Minibinder design against pyridoxine/pyridoxamine 5'-phosphate oxidase

This site on pyridoxine/pyridoxamine 5'-phosphate oxidase from Micrococcales mixes aromatic and aliphatic side chains with charged residues and exposed backbone, much of it in loops. A binder has to cover the nonpolar surfaces while giving partners to the polar groups it takes out of water. All structures and binding changes described here are computed, not measured.

Target sequence: MTLDPQDRAAIAAHVREEGRGIVATVTPDGEPEAALVGITALDDGTLIFNVVPWARKLANIEANGRAAVVVGTTARVSVQFEGAATITEGDEAEHFAAEFERLMPGSKSRYEGYEVVVVRPEWLRVYDVSHRPPLVVEAAW

Starting minibinder, 63 residues: MYDKEMVIFYIDDFLGPPFAESVAKIDETLGGKKEVSEEEIVAAARKNLSPEDAQNTINNLFN

This is the structural model for those sequences.
């Protein structure tokens, strides 16, 4: 059965199973950049990852608040996300850091210096190579 | 220059518990320094991790 892009909880479970993803961001000058992150998701589809204070992706997100994410690069099912990226602060940051630690056992999202970033997807594509030809399904969120 | 304690913590957090011995070796390679350069971090990661793991760690930490 192909992962249903309208089923946000199922998409989130797939993200949690993979635990890592590629995050693409854009520099202030419009150049694409990508980095590997540990990543998780809430059942509403919100993606969460930590960023060290000197990482290039942090400055990029500050500049334009957008990200693309790919999860499952070595799996039979990959998911591409596009949406708004937010560097969380205050109580919001505490909430998402706690959720990250709950969903990623052993992780220390609350460590001083980390910035907690969330991506709220607006569009996604599921690519399932368990079929021939591969199944491709998309959704807007 | 980067705070060595912070760098070791972030590498350890990214790699996770199965890599605890490798992280300890990275820490040892960096010595008792308070601050380390990107080049020193890259060299320590490459010395103590597989090529794939070192590349992933470096990419995560700096990009």
């Amino acid at each position: 059965m192909t992962l249903d892009p309208q089923d946000r909880a199922a998409i989130a479970a797939h993200v949690r199973e993979e635990g890592r993803g590629i995050v693409a961001t854009v520099t202030p000058d419009g150049e694409p950049e990508a980095a590997l992150v540990g990543i998780t998701a809430l059942d509403d589809g919100t993606l969460i990852f930590n960023v060290v204070p000197w990482a290039r992706k942090l400055a990029n997100i500050e500049a334009n608040g957008r990200a693309a994410v790919v999860v499952g690069t070595t799996a039979r099912v990959s998911v591409q996300f596009e949406g708004a990226a937010t560097i969380t602060e205050g109580d919001e940051a505490e909430h998402f850091a706690a959720e990250f630690e709950r969903l990623m056992p052993g992780s220390k999202s609350r460590y001083e210096g980390y910035e907690v970033v969330v991506v709220r997807p607006e569009w996604l594509r599921v690519y399932d190579v368990s079929h021939r030809p591969p199944l491709v399904v998309e959704a807007a969120w | 220059m980067y705070d060595k304690e912070m760098v070791i913590f972030y590498i350890d957090d990214f790699l996770g518990p199965p890599f605890a011995e490798s992280v300890a070796k990275i820490d040892e390679t960096l010595g008792g320094k308070k601050e380390v350069s990107e080049e020193e971090i890259v060299a320590a990661a490459r010395k103590n991790l597989s090529p794939e793991d070192a590349q992933n760690t470096i990419n995560n930490l700096f990009n």

The binder meets the target through helices 1 and 4 and its two ends. Each step makes several changes to the binder and is compared with the reference, the best design so far.

Step 1. Tyr2Phe, Val7Ser and Leu61Tyr change three residues that rest against target Trp54, to which Leu61 also hydrogen-bonds through its backbone. With the starting design as the baseline, they sharply lower predicted affinity. The variant has no reliable placement. A poorer nonpolar cover for the indole ring is a possible cause, though the changes cannot be separated.

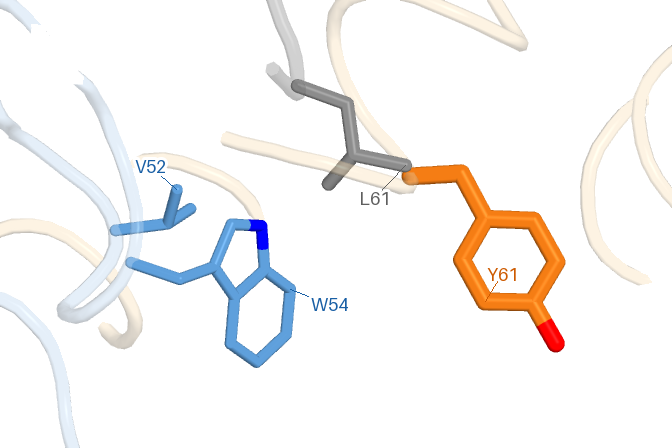
Leu61Tyr laid onto the earlier pose near target Val52 and Trp54, with the old side chain gray, the new one orange and target residues blue. Only one of the repeated predictions is pictured each time, with dashes for its possible hydrogen bonds; the description keeps to bonds found in a majority of the models.

Step 2. Asp3Ser and Val42Lys change residues with no steady target contact, while Met6Lys replaces one that grazes target Trp54, Tyr111, Glu112 and Gly113. The predicted effect is a large improvement, and the variant becomes the reference. Lys6 lies against target Tyr111 and forms a salt bridge with Glu112, although binder Asn59 loses its hydrogen bond to target Leu36 and binder Leu61 its packing against Trp54. Lysine offers a hydrocarbon stem to the ring and a positive tip to the acid, which plausibly explains the gain, but the other changes may contribute.

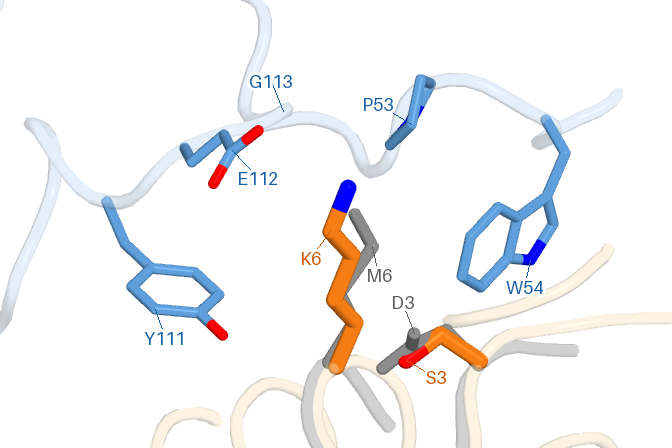
Met6Lys and Asp3Ser, with target Trp54, Tyr111 and Glu112.

Step 3. Val7Ala shortens a contact with target Trp54, Asn60His replaces a hydrogen-bond partner of target Leu36 and Lys57, and Asn63Asp changes a residue paired backbone to backbone with target Arg56 and Lys57. With these in place, the binder is expected to bind much worse. Asp63 gains a salt bridge to Arg56, but Ala7 hardly reaches Trp54, His60 trades its hydrogen bonds for contact with target Val52, and binder Tyr10 leaves target Tyr111. The new charge pair apparently cannot repay those losses.

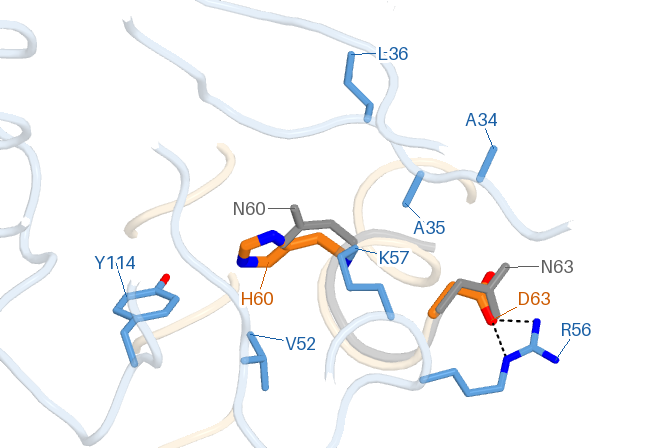
Asn63Asp and Asn60His, with target Leu36, Val52, Arg56 and Lys57.

Step 4. Tyr2Trp, Phe14Tyr and Phe62Arg change three aromatic residues. Tyr2 and Phe62 touch target Trp54, and Phe14 touches target Leu36. The variant is predicted to bind far less strongly than the reference. Its position is uncertain, but exchanging a phenyl ring for a charged group may disrupt the packing around Trp54.

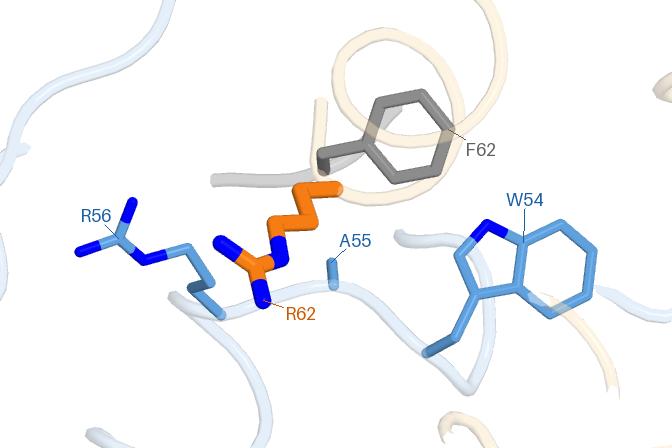
Phe62Arg, with target Trp54, Ala55 and Arg56.

Step 5. Glu5Ala replaces a residue that brushes target Tyr111, Phe62Ile a ring against target Trp54, and Asn63Asp the terminal partner of target Arg56 and Lys57. The model indicates severely impaired binding. No dependable complex emerges. Isoleucine may be a poor substitute for a broad, flat ring, though its effect is not isolated.

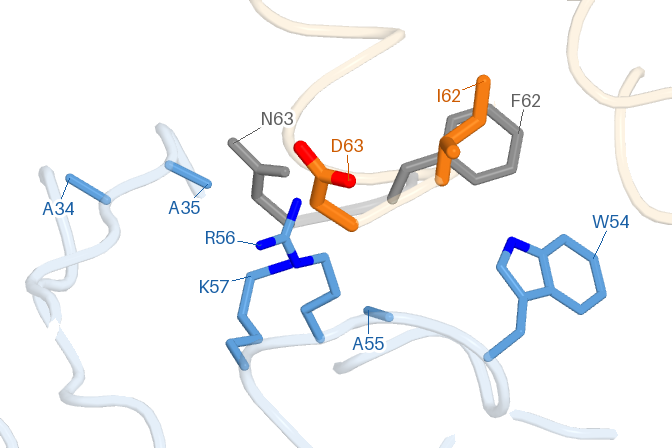
Asn63Asp and Phe62Ile laid onto the earlier pose, with target Trp54, Arg56 and Lys57.

Step 6. Tyr2Lys and Val7Ala change two contacts with target Trp54, and Asn56Gln lengthens a side chain lying against target Leu36. The binder bearing them falls far below the reference in predicted binding. It finds no settled orientation. As in step 1, less nonpolar surface beside the tryptophan is a reasonable suspect.

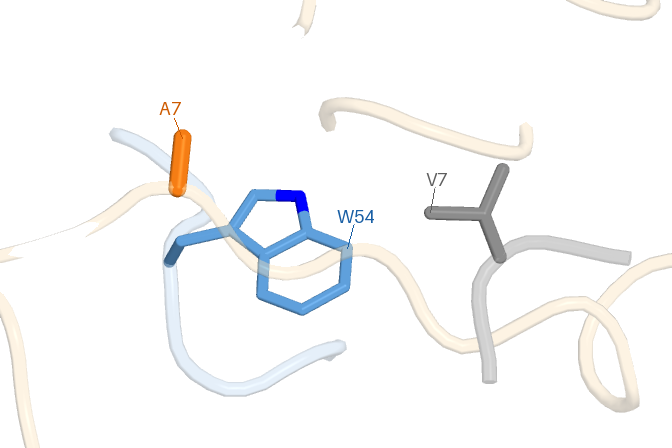
Val7Ala laid onto the earlier pose, with target Trp54.

Step 7. Tyr2Phe removes the hydroxyl from a ring touching target Trp54, Phe14Leu changes a contact with target Leu36, and Leu15Lys replaces a residue that skims target Arg20. Relative to the reference, they greatly lower computed affinity. The new contacts cannot be trusted, but a smaller side chain at Leu36 and a positive charge near Arg20 could both be costly.

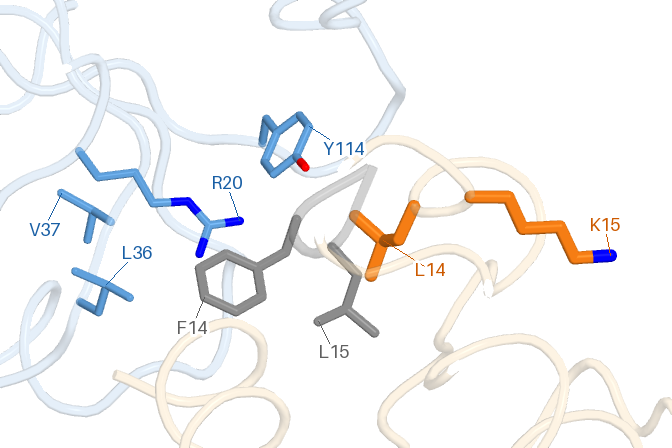
Phe14Leu and Leu15Lys laid onto the earlier pose, with target Arg20 and Leu36.

Step 8. Val7Ile, Phe14Tyr and Leu15Met change residues that touch target Trp54, Leu36 and, faintly, Arg20, respectively. The prediction is a large impairment. Ile7 and Met15 keep the old contacts, and Tyr14 now lies against Arg20 and hydrogen-bonds to the Leu36 backbone. Binder Tyr10, however, loses its contact with target Pro53 and its hydrogen bond to the target Glu112 backbone. Even conservative changes seem able to disturb this neighbor, which may account for the loss.

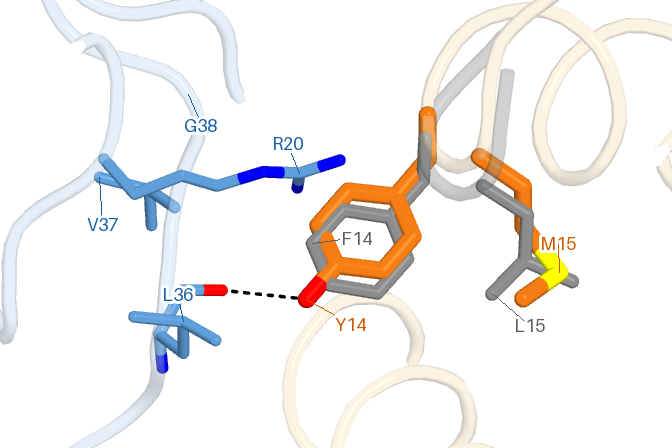
Phe14Tyr and Leu15Met, with target Arg20 and Leu36.

Step 9. Tyr2Met replaces a ring against target Trp54, Leu15Asp puts an acid where leucine grazes target Arg20, and Asn59Trp enlarges a contact with target Ala35. With these in place, the binder is expected to bind much worse. No clear binding mode results. Tryptophan may crowd Ala35, or the missing Tyr2 ring may matter more.

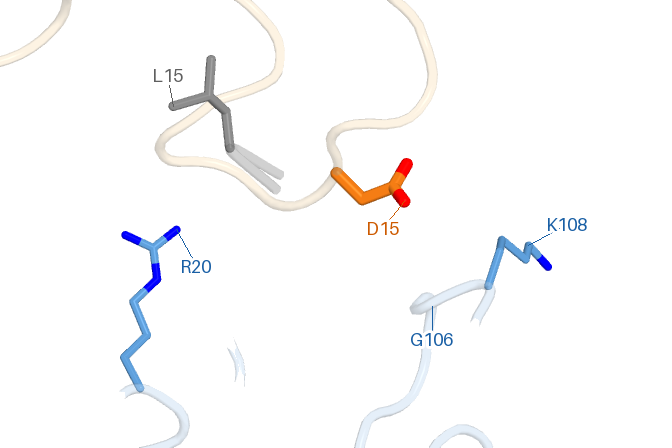
Leu15Asp laid onto the earlier pose, with target Arg20, Gly106 and Lys108.

Step 10. Tyr2Trp and Asn63Asp change the binder's two ends, where Tyr2 meets target Trp54 and Asn63 pairs with the backbone of target Arg56 and Lys57. The variant is modelled as binding far less strongly than the reference. Without a reliable structure, the contacts do not explain why, and either change could be responsible.

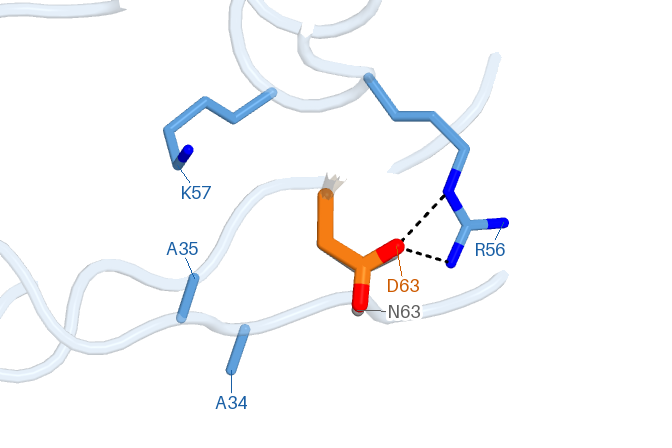
Asn63Asp, with target Ala34, Ala35, Arg56 and Lys57.

Step 11. Asp13Pro, Asn56Met and Asn63Asp come together. Asp13 hydrogen-bonds to target Tyr114 and the Lys108 backbone, Asn56 touches target Leu36, and Asn63 pairs with target Arg56 and Lys57. The model indicates greatly impaired binding. The complex is poorly defined. Proline cannot make the carboxylate's hydrogen bonds and lacks the amide hydrogen that a helix uses, so it is a likely contributor.

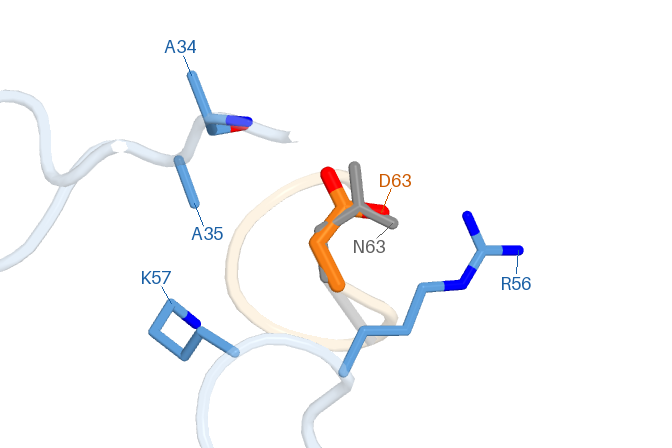
Asn63Asp, with target Arg56 and Lys57.

Step 12. Glu5Leu replaces a residue at the edge of target Tyr111, and Phe9Tyr adds a hydroxyl to a ring lying against target Lys108 and Tyr111. The binder bearing both is predicted to underperform the reference by a wide margin. It cannot be placed with confidence, and the old contacts offer no clear reason for so large a loss.

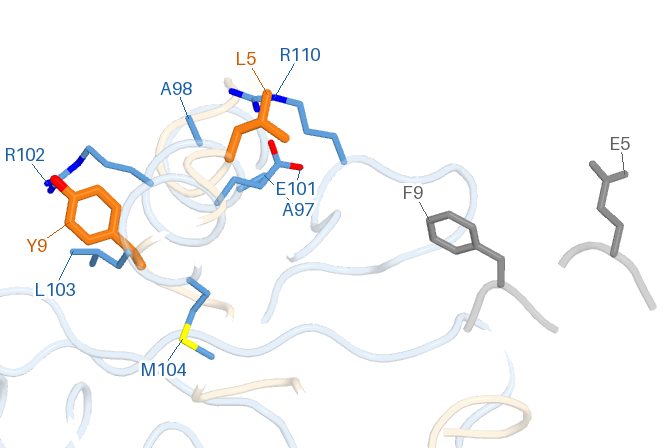
Phe9Tyr and Glu5Leu laid onto the earlier pose, with target Glu101, Arg102, Met104 and Arg110.

Step 13. Asp13Met replaces the hydrogen-bond partner of target Lys108 and Tyr114, and Leu15Ala trims a marginal contact with target Arg20. Against the reference, they steeply lower predicted affinity. No trustworthy geometry results. Methionine suits a helix, so the lost carboxylate is a plausible cause shared with step 11, although both steps include other changes.

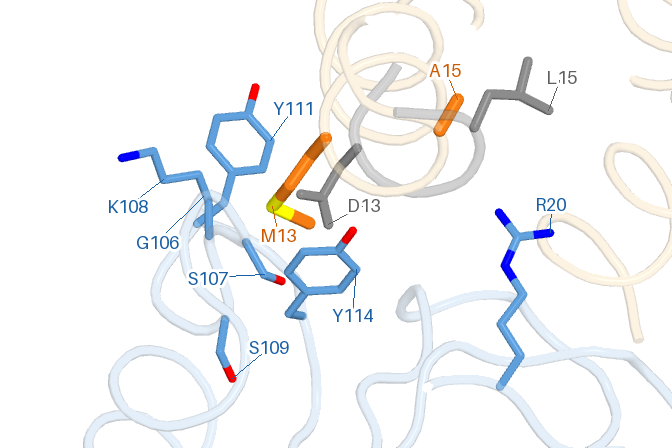
Asp13Met and Leu15Ala laid onto the earlier pose, with target Arg20, Lys108 and Tyr114.

Step 14. Lys6Arg, Phe9Tyr and Tyr10Ile change one face of helix 1. Lys6 pairs with target Glu112, Phe9 touches target Lys108 and Tyr111, and Tyr10 sits among target Val52, Pro53, Trp54, Tyr111 and Tyr114. The computed effect is a large impairment. The placement is unresolved, but isoleucine probably cannot span both target loops as tyrosine does, and it has no hydroxyl for the Glu112 backbone.

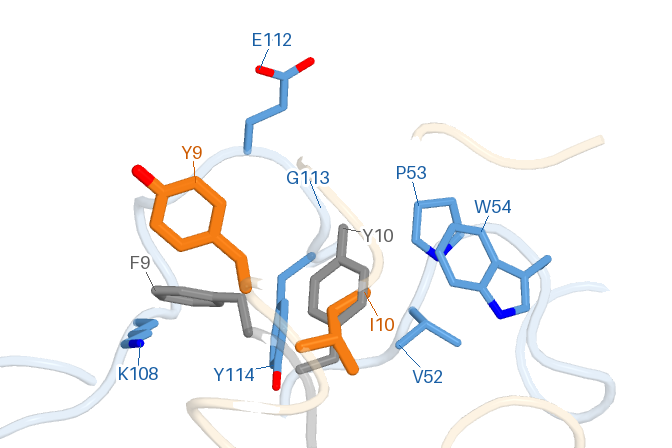
Tyr10Ile and Phe9Tyr, with target Val52, Trp54, Lys108, Glu112 and Tyr114.

Step 15. Glu5Ile changes a light contact with target Tyr111, Lys6Glu reverses the charge facing target Glu112, and Phe62Tyr adds a hydroxyl to a ring against target Trp54. With these in place, the binder is expected to bind far worse. Its contacts are uncertain. Repulsion between binder Glu6 and target Glu112 would fit the reading of step 2, without proving it.

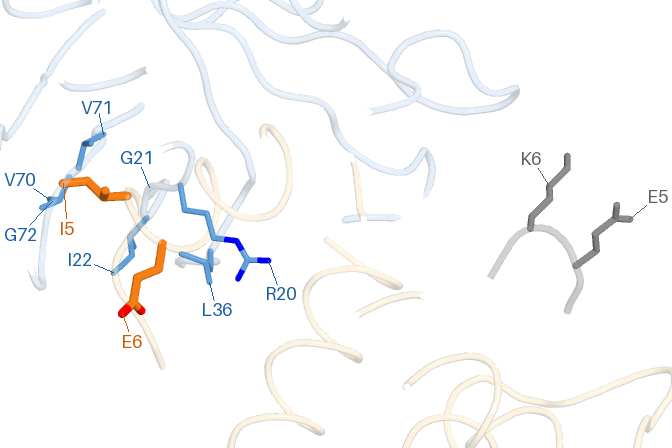
Lys6Glu and Glu5Ile laid onto the earlier pose, with target Arg20, Ile22, Leu36 and Val70.

Step 16. Val7Met, Tyr10Ile and Phe62Ile all change residues touching target Trp54, with Tyr10 also reaching target Tyr111 and Tyr114. The variant is predicted to bind much less strongly than the reference. No convincing arrangement appears. Two rings give way to smaller, branched side chains, which probably fit the tryptophan's surroundings less well.

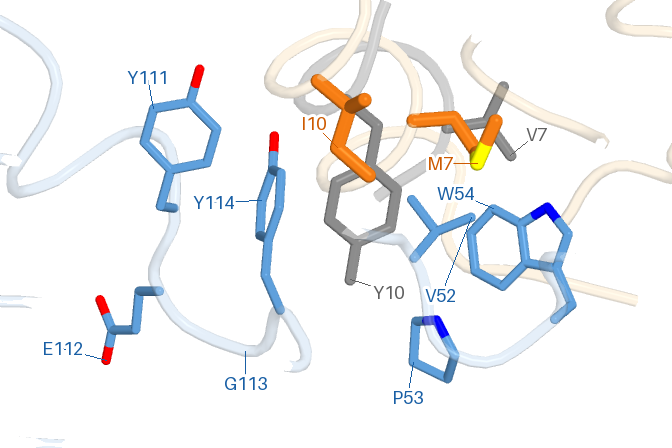
Tyr10Ile and Val7Met, with target Pro53, Trp54, Tyr111 and Tyr114.

Step 17. Phe9Thr replaces the ring against target Lys108 and Tyr111, and Ala45Val changes a helix 3 residue with no steady target contact. The model indicates improved binding, and the variant becomes the reference. Thr9 keeps contact with Tyr111 and adds a hydrogen bond to it, while binder Asp13 settles against Lys108. A short side chain may position its hydroxyl better than the tyrosine of steps 12 and 14, though Val45 could also help indirectly.

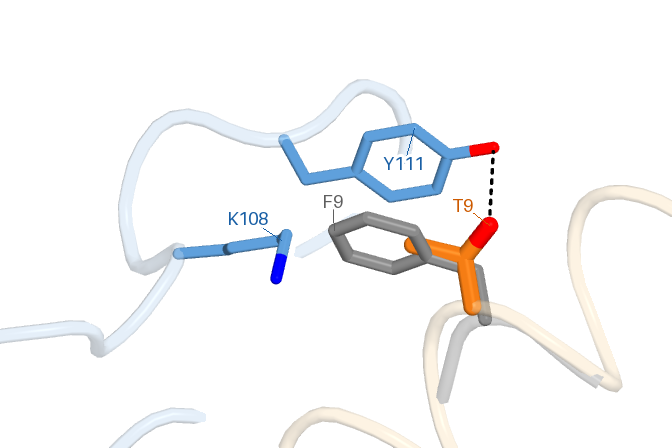
Phe9Thr, with target Lys108 and Tyr111.

Step 18. Tyr2Val and Phe62Leu replace two rings against target Trp54, and Asn60Asp changes the amide that hydrogen-bonds to the target Leu36 backbone. The binder bearing them is predicted to fall far short of the reference. It has no well-defined position. The smaller side chains may leave Trp54 exposed, and a charged aspartate cannot donate a hydrogen bond as asparagine can.

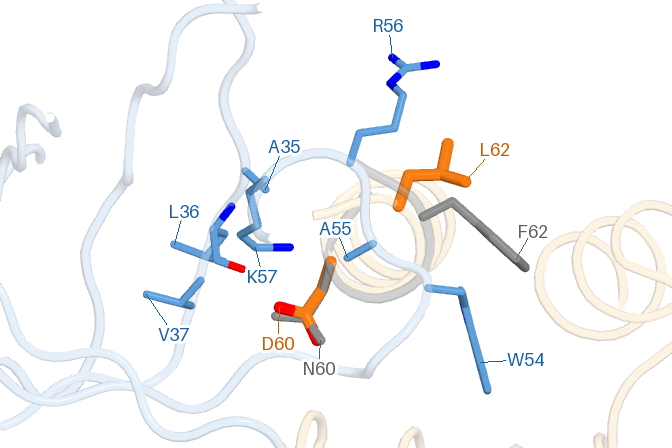
Asn60Asp and Phe62Leu laid onto the earlier pose, with target Leu36, Trp54, Arg56 and Lys57.

The best design is that of step 17, which carries Asp3Ser, Met6Lys, Phe9Thr, Val42Lys and Ala45Val. It is predicted to bind far better than the start, and its interface is modelled with confidence.

Final sequence: MYSKEKVITYIDDFLGPPFAESVAKIDETLGGKKEVSEEEIKAAVRKNLSPEDAQNTINNLFN

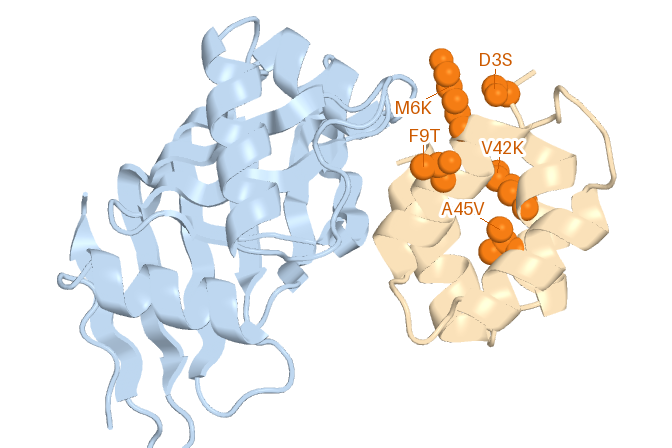
The final complex, with the target pale blue, the binder pale orange and the side chains that differ from the start as orange spheres.

The predictions favor a binder that surrounds target Trp54 with rings at positions 2, 10 and 62 and a compact valine at 7. Binder Tyr10 appears central, since it touches both target loops and hydrogen-bonds to the Glu112 backbone. Along the target loop from Lys108 to Tyr114, they favor polar side chains that also pack: Lys6 for target Glu112 and Tyr111, Thr9 for Tyr111, and Asp13 for Lys108 and Tyr114. Binder Asp12 adds a salt bridge to Lys108 in the final model.

On the target strand, binder Phe14 and Asn56 cover Leu36, Asn59 meets Ala35, and the Asn60 amide bonds to the Leu36 backbone. Binder residues 60 to 63 use their own backbone to hold target Trp54, Arg56 and Lys57, so the shape of that tail is probably worth preserving.

The predictions disfavor variants that alter the side chains packed around Trp54, replace binder Asp13, Phe14 or Asn60, or put an acid at position 6 or 63. Because every change comes with others, these are cautions about combinations, and no single substitution is shown to be decisive. Both predicted gains leave the binder's Tyr2, Val7, Tyr10 and Phe62 in place and add a polar partner for target Tyr111 or Glu112.